Nanobody variants against a nuclear transport factor 2 family protein

The target is a bacterial nuclear transport factor 2 family protein, or possibly one domain of it.

Target sequence: MDDREQKLATLRAILEGFNAHDVDAILRHFSRDCVFESPRGPEPCGRRFEGIEEVHRGLSARFETIPDVRYDSHGDFVDGDRAVSEWTIRGTTTDGAAIEVRGCDIWTFAPDGRVAVKNSFWKIRDE

Starting nanobody, numbered sequentially along the chain: QVQLQESGGGLVQPGGSLRLSCAASGTTISETSMGWYRQAPGKERELVASIFKGGFTMYAESVEGRFTISRDNVKNTLYLQMNSLKPEDTAMYYCRDWDRYSWGQGTQVTVSS

Modelled complex:
């Protein structure tokens, strides 16, 4: 299996982990020194989680705040150690707000094929 | 509330072994992800080993192959088996439940040549 096919298989497995709400299944594909930048937060980057423990907390929070969250994939592509996943995120927040928005992840892979960076973006959906 | 009590540290010669224990109360270790951390004087705390609730483990490169994280669900205790110890492993060692943020007082490991 070539390197690009392995990365695509990894991204598919990660999406399956997200739809199973299984943070462990997701994070087995990540490096110990990984970074997650969430699409919302107080900084220009959103909110940054550094290292596997903080990233575990950040991803766990997604399933706590949107307990029925689901992602529908619109495809992935890989170029070298960078990749993009596009999807629609759907669910209902614990305070009752409906979520349905297009988004993407820009990925960086470490040399050993684990995810080094997950950088997430959502479309801004104006009311 | 979660309480974590580390033990098993001590003075050991290079090449020696120690097993650290982290007795937990207020949490069920089989249902959480946990990690062992160390902090040498003047350095930041670093994660050296982690075990996810599903049993998957990760190690810092500096300890991989030498340290083994495990747990005993009956005793509700997390372990760190440390083999082939080096002077650079000298540090205070802490365990942590990743769903909580409490730190214990730690257990000192000193590797003296």

All structures and binding effects here are computed rather than measured, and may be mistaken.

1. The predicted effect of F52->L, G54->A and F56->M on binding is strongly detrimental. In the starting design, which serves as the first baseline, these CDR2 residues meet a target helix: F52 rests on target D24 and L27, the G54 backbone hydrogen-bonds to target D24, and F56 lies against target R28. The variant has no reliable pose. Flexible aliphatic chains may be poor substitutes for the flat rings, though no replacement is tested alone.

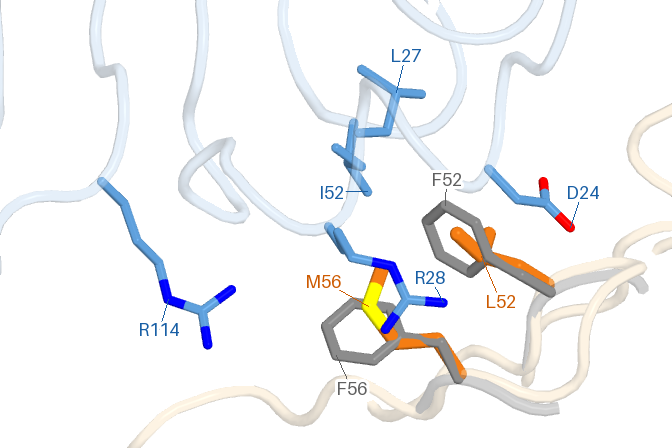
F52->L and F56->M overlaid on the baseline pose, with old side chains gray, new ones orange, and target residues including D24, L27 and R28 blue. Dashes in these pictures mark polar contacts in a single prediction; the description keeps to bonds found in a majority of the models.

2. Computed scoring of S33->R, F52->I and Y101->F places the variant far below the baseline. Its placement on the target is uncertain. The replacements put a long cation where CDR1 S33 touches target H56, remove the F52 ring, and delete the hydroxyl of CDR3 Y101, a residue that hydrogen-bonds to target R57. Any of these could contribute.

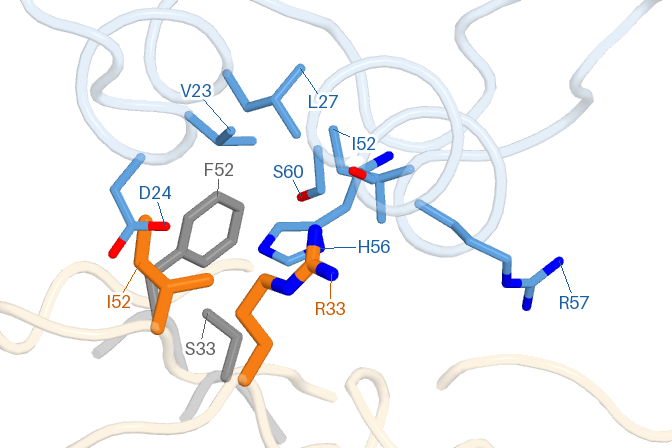
F52->I and S33->R overlaid on the baseline pose, near target D24, L27 and H56.

3. Under F56->Y, M58->E and W98->S, predicted binding is much worse. In the baseline, CDR2 M58 touches target I52, and CDR3 W98 spans target I52, E53 and H56 on a second helix. No dependable complex emerges. Offering a charge and a small polar group to the greasy target I52 plausibly removes much of the hydrophobic contact.

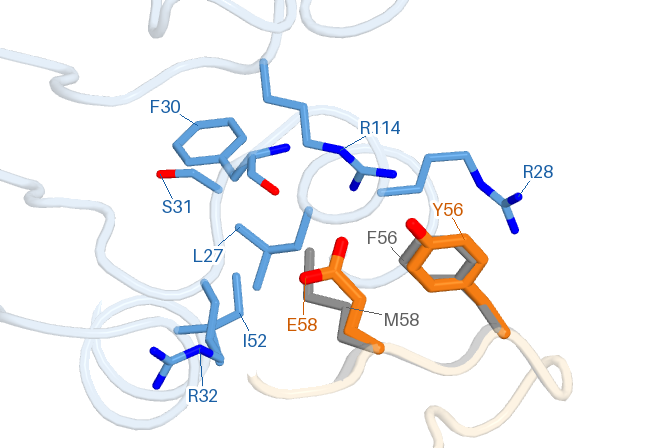
M58->E and F56->Y overlaid on the baseline pose, near target R28, F30 and I52.

4. The F56->Y variant's predicted affinity appears lower than the baseline's. Tyrosine keeps the ring against target R28 and adds a hydrogen bond to target R114, on a strand. The contacts alone do not explain the decline. One possibility is that the hydroxyl gives up more in contact with water than the new bond repays.

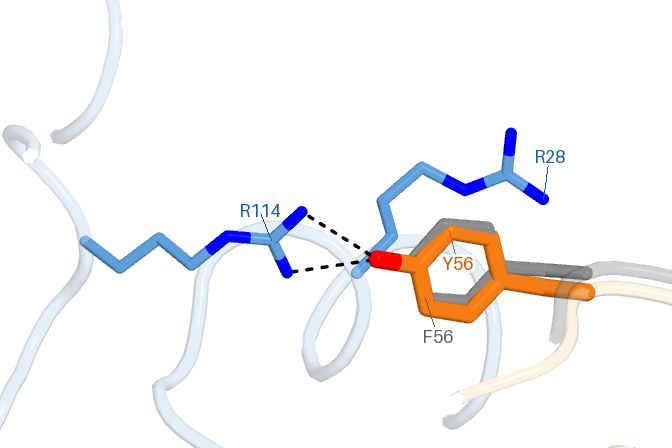
F56->Y beside target R28 and R114.

5. Together, S33->A, G54->K, W98->L and Y101->G are expected to leave the binder holding the target far less tightly. K54 keeps the backbone bond to target D24 and adds a salt bridge to target D22. However, L98 reaches only target E53, A33 just grazes target H56, and G101 lets go of target R57. The pose shifts, breaking the hydrogen bond from framework Y37 to target E53 and loosening binder F52 and R96. The smaller CDR3 side chains probably cost more than the salt bridge supplies.

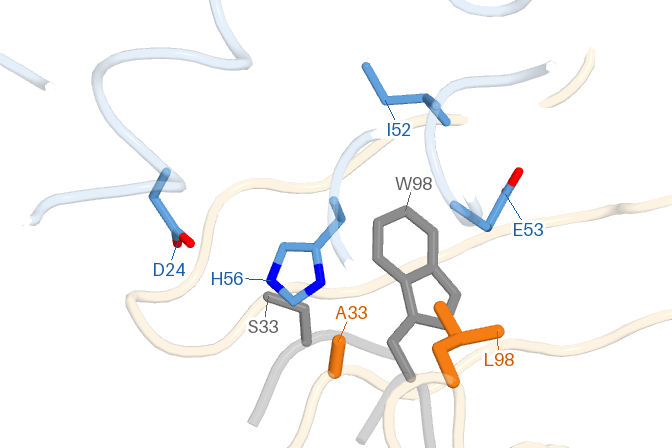
W98->L and S33->A with target D24, I52, E53 and H56.

6. The modelled effect of F52->K, F56->A and W98->N is severely detrimental. The aromatic rings that cover target L27, R28 and I52 give way to charged, tiny and polar side chains, and the binder finds no settled position. Too little nonpolar surface may remain to anchor it.

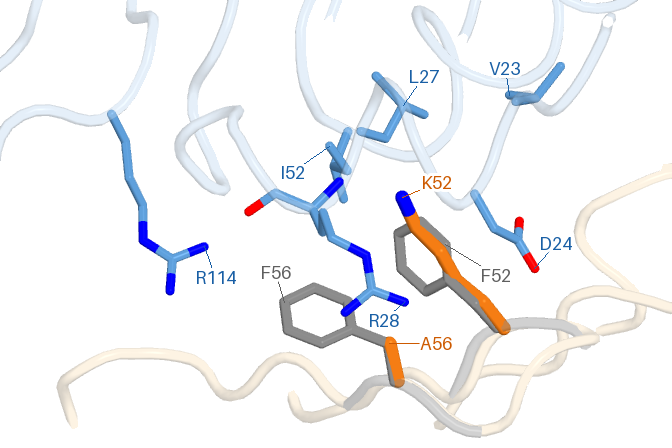
F52->K and F56->A overlaid on the baseline pose, near target D24, L27 and R28.

7. Computed scoring puts G54->S, D99->N and Y101->E above the baseline. S54 retains the backbone bond to target D24 and adds a side-chain hydrogen bond and close contact with it. A small hydroxyl suits an exposed carboxylate, making this a plausible source of the gain, although it is not isolated. N99 loses the faint touch of D99 on target H56, E101 lacks the hold of Y101 on target R57, and binder S33 eases away from target H56. All three replacements enter the baseline.

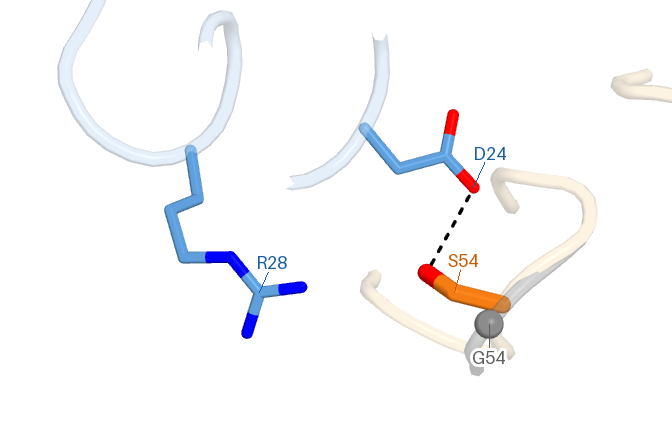
G54->S beside target D24 and R28.

8. Under F52->K, S54->H, M58->V and N99->W, modelled binding is far worse. No trustworthy pose is found. Baseline F52 now touches target I52 as well as D24 and L27, so lysine there and a shorter valine at binder position 58 could both uncover that hydrophobic patch. Histidine also removes the hydroxyl serving target D24, while W99 adds bulk at a position that had no lasting contact.

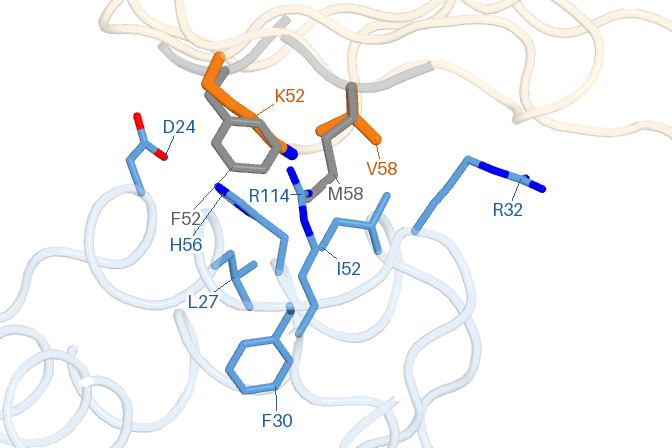
F52->K and M58->V overlaid on the baseline pose, near target D24, L27 and I52.

9. The R100->T variant seems to have higher predicted affinity than the baseline. Neither arginine nor threonine at this CDR3 position stays in contact with the target, so direct contacts do not account for the gain. An effect on loop shape or overall charge is possible. T100 is carried forward.

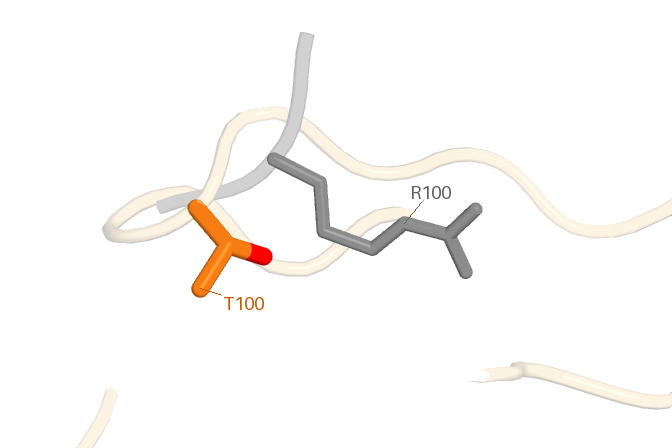
R100->T, with no target residue near enough to show.

10. In the model, S33->A, S54->K and W98->F probably leave the binder attached less tightly. A33 sits closer to target H56, and K54 trades the serine's side-chain bond with target D24 for a salt bridge to target D22. F98 keeps target E53 and H56 and gains a backbone bond to target R57, but no longer reaches target I52. Binder E101 pairs with target R57, although binder R96 also nears that like charge. Binder F52 moves from target L27 toward H56, and framework L47 loses its backbone bond to target R32. The lost hydrophobic contacts may outweigh the polar gains.

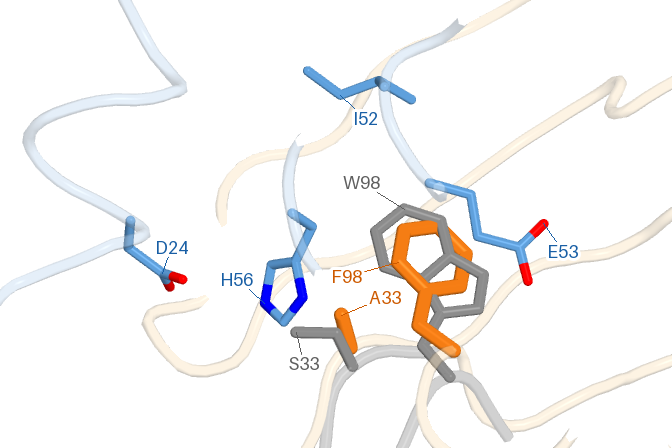
W98->F and S33->A with target D24, I52, E53 and H56.

11. The predicted effect of T32->N on binding is about neutral. This CDR1 position makes no persistent contact with either side chain, which fits an indifference to swapping one small polar residue for another. The baseline keeps T32.

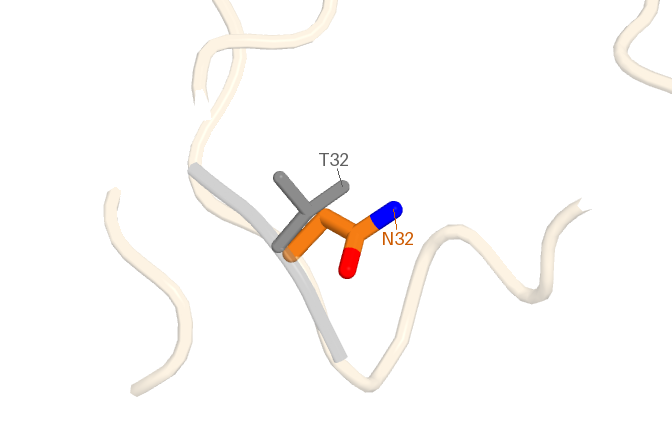
T32->N, with no target residue in drawing range.

12. Computed scoring of T32->N, S33->A, M34->N and S50->V places the variant above the baseline. Of these binder positions, only 33 meets the target, with alanine brushing target H56 much as serine did. Elsewhere, binder F52 exchanges target I52 for H56, binder L47 leans on target R32 instead of hydrogen-bonding to it, and binder R96 approaches target R57. The gain has no clear explanation in these contacts and may come from how the loops are supported. T32->N is neutral alone, which points to the other replacements or the combination. All four join the baseline.

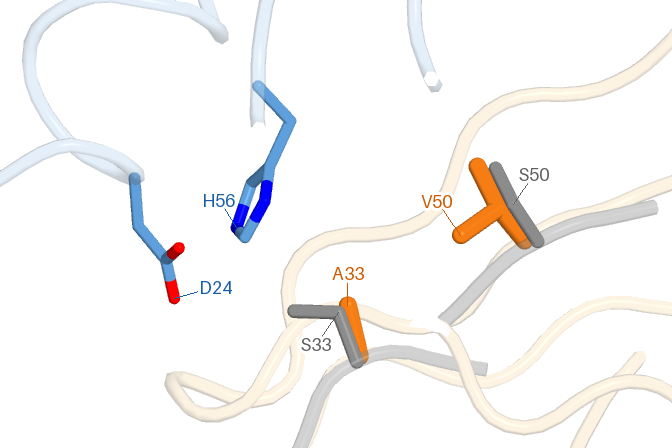
S33->A and S50->V near target D24 and H56.

13. Under S54->T, F56->Y, R96->K and W98->Y, binding is predicted to be much worse. Each replacement is chemically conservative, yet the complex cannot be placed with confidence. In the baseline, CDR3 R96 lies along target E53 and forms a salt bridge with it. Lysine keeps the charge but lacks the flat guanidinium, and tyrosine is smaller than W98. With F56->Y already unfavorable alone, several modest mismatches may be adding up.

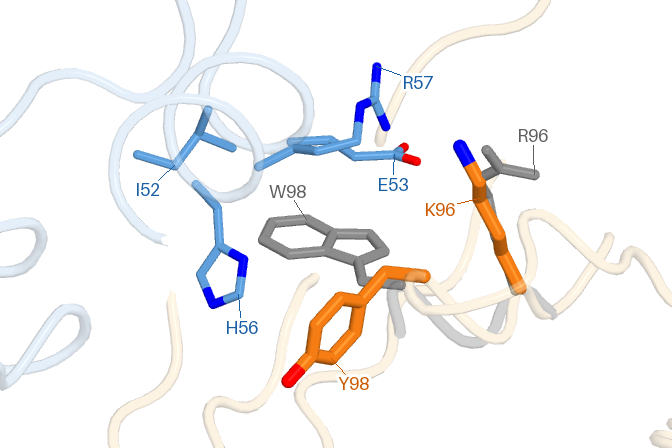
W98->Y and R96->K overlaid on the baseline pose, near target I52, E53, H56 and R57.

14. The variant with Y59->R, R96->Y and E101->K appears far lower in predicted affinity than the baseline. Y96 still touches target E53 but cannot form the salt bridge. Baseline E101 by now pairs with target R57, and K101 puts a repelling charge there instead. R59 loses the backbone bond of Y59 to target R32, while binder L47 and F52 slip off target R32 and L27 respectively. Broken charge pairing is a likely contributor.

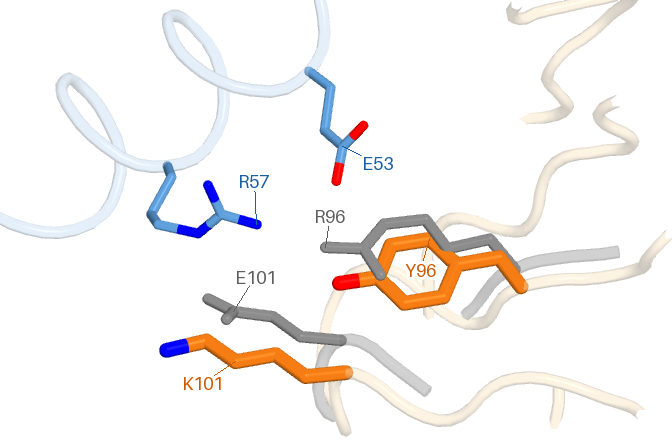
R96->Y and E101->K beside target E53 and R57.

15. With F56->L, M58->V and Y59->R, the binder is expected to hold the target much less tightly. Its bound position is unresolved. Leucine offers no flat face to target R28, valine has less reach toward target I52, and the new arginine brings positive charge to a position that bonds with target R32. Their separate effects cannot be told apart.

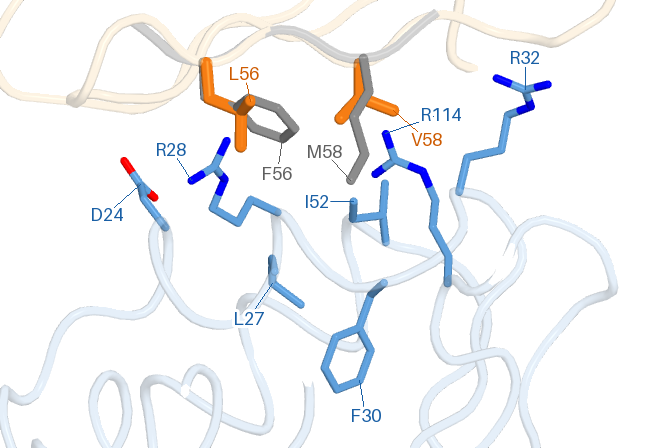
M58->V and F56->L near target L27, R28, R32 and I52.

16. The computed effect of F52->I, Y59->V and R96->L is strongly detrimental. No credible pose remains. Baseline F52 spans target D24, L27 and H56, a reach that isoleucine may lack, and leucine cannot balance the charge of target E53. V59 alters a residue whose bond to target R32 uses the backbone, so its part is less clear.

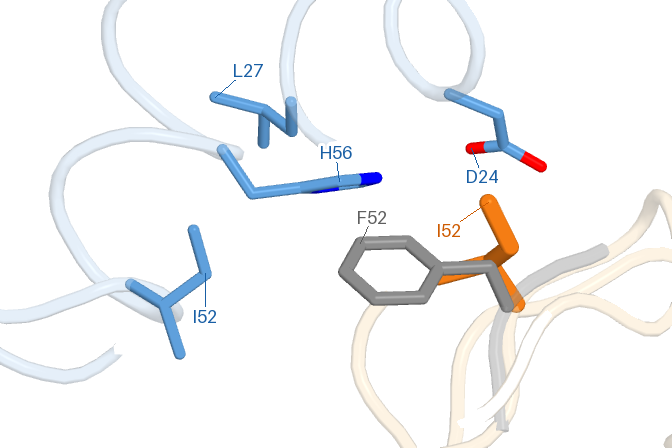
F52->I overlaid on the baseline pose, near target D24, L27, I52 and H56.

17. Modelled scoring of S54->Q, M58->V and W98->Y puts the variant well below the baseline, by a large margin. The docking is again unreliable. Glutamine may be too long to copy the serine's bond to target D24, and both side chains that cover target I52 shrink. The result fits a need for bulk over that isoleucine.

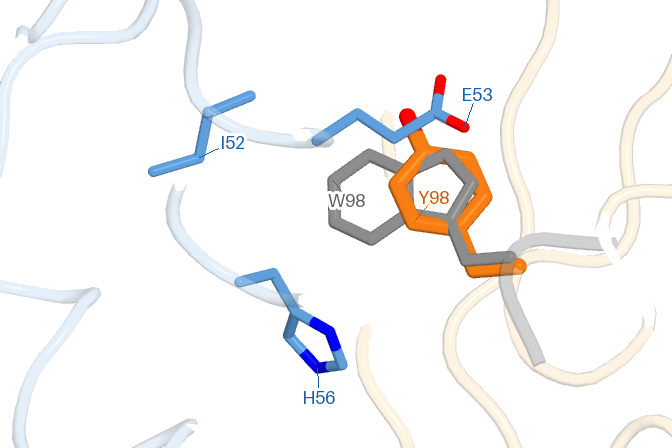
W98->Y overlaid on the baseline pose, near target I52, E53 and H56.

18. Under N34->L, S54->G and M58->Q, predicted binding is far worse. L34, like N34, stays clear of the target. G54 loses its hold on target D24, including the backbone bond that glycine made in the starting design. Q58 leaves target I52 and hydrogen-bonds to the backbone of target F30. Binder F52 shifts from target H56 to I52, and binder K53 and Y37 settle against target D24 and E53 respectively. These additions apparently fail to compensate, though an internal effect of L34 is also possible.

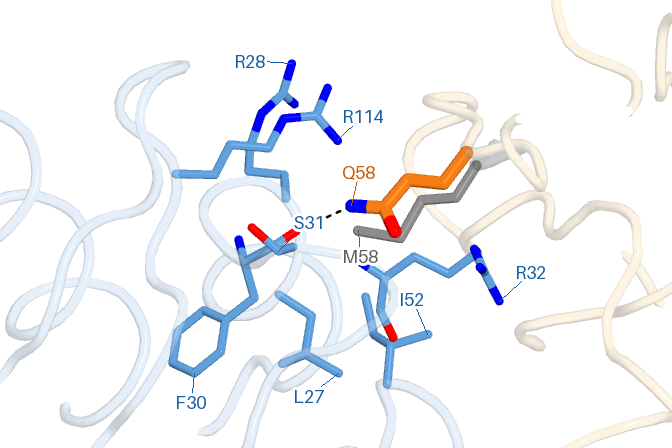
M58->Q among target residues including F30, R32 and I52.

19. The Y59->S variant's predicted affinity seems about the same as the baseline's. Serine preserves the backbone hydrogen bond to target R32, which suggests that the tyrosine ring is dispensable. Binder L47 loses its contact with target R32 at no evident cost. The baseline keeps Y59.

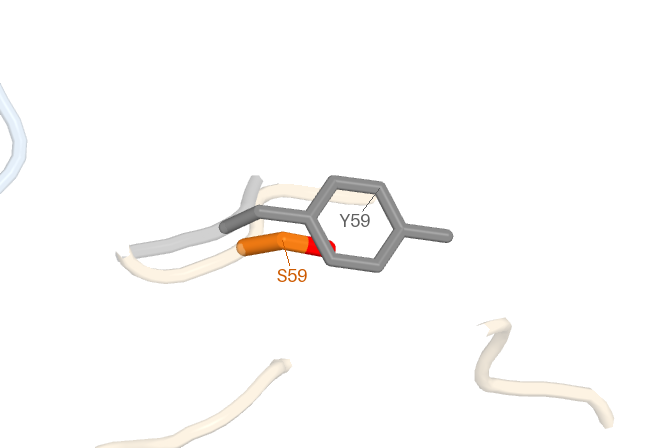
Y59->S, with no target residue close enough to appear.

The best design overall is variant 12, which carries T32->N, S33->A, M34->N, S50->V, G54->S, D99->N, R100->T and Y101->E. Its interface is modelled with confidence, and its predicted binding is far better than that of the starting design.

Final sequence: QVQLQESGGGLVQPGGSLRLSCAASGTTISENANGWYRQAPGKERELVAVIFKSGFTMYAESVEGRFTISRDNVKNTLYLQMNSLKPEDTAMYYCRDWNTESWGQGTQVTVSS

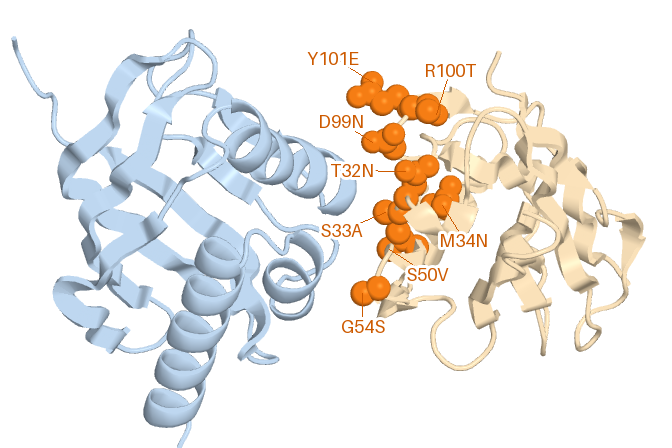
The whole final complex, with the target pale blue, the binder pale orange, and side chains that differ from the start as orange spheres.

The predictions favor a binder that lays large nonpolar side chains across the two target helices: F52 over target D24, L27 and H56, F56 against target R28, M58 on target I52, and W98 across target I52, E53 and H56. Every variant that alters one of these fares worse, although only F56->Y is tested alone.

Around this core, the favored design has a small hydroxyl at binder position 54 for target D24, which also bonds to the backbone of binder K53 and S54. Binder R96 and Y37 supply a salt bridge and a hydrogen bond to target E53, and binder E101 offers an acid to target R57. Target R32, in a loop, meets binder L47 and A60 and the backbone of binder position 59, where tyrosine and serine serve about equally. Positions outside the contact surface also merit attention, as the predicted gain from R100->T shows.

The predictions argue against shrinking the core side chains or making them polar, replacing binder R96, and placing a positive charge at binder position 101. New polar contacts to target D22, F30 or R114 appear only in variants with weaker predicted binding, so they look like a poor trade for the existing fit.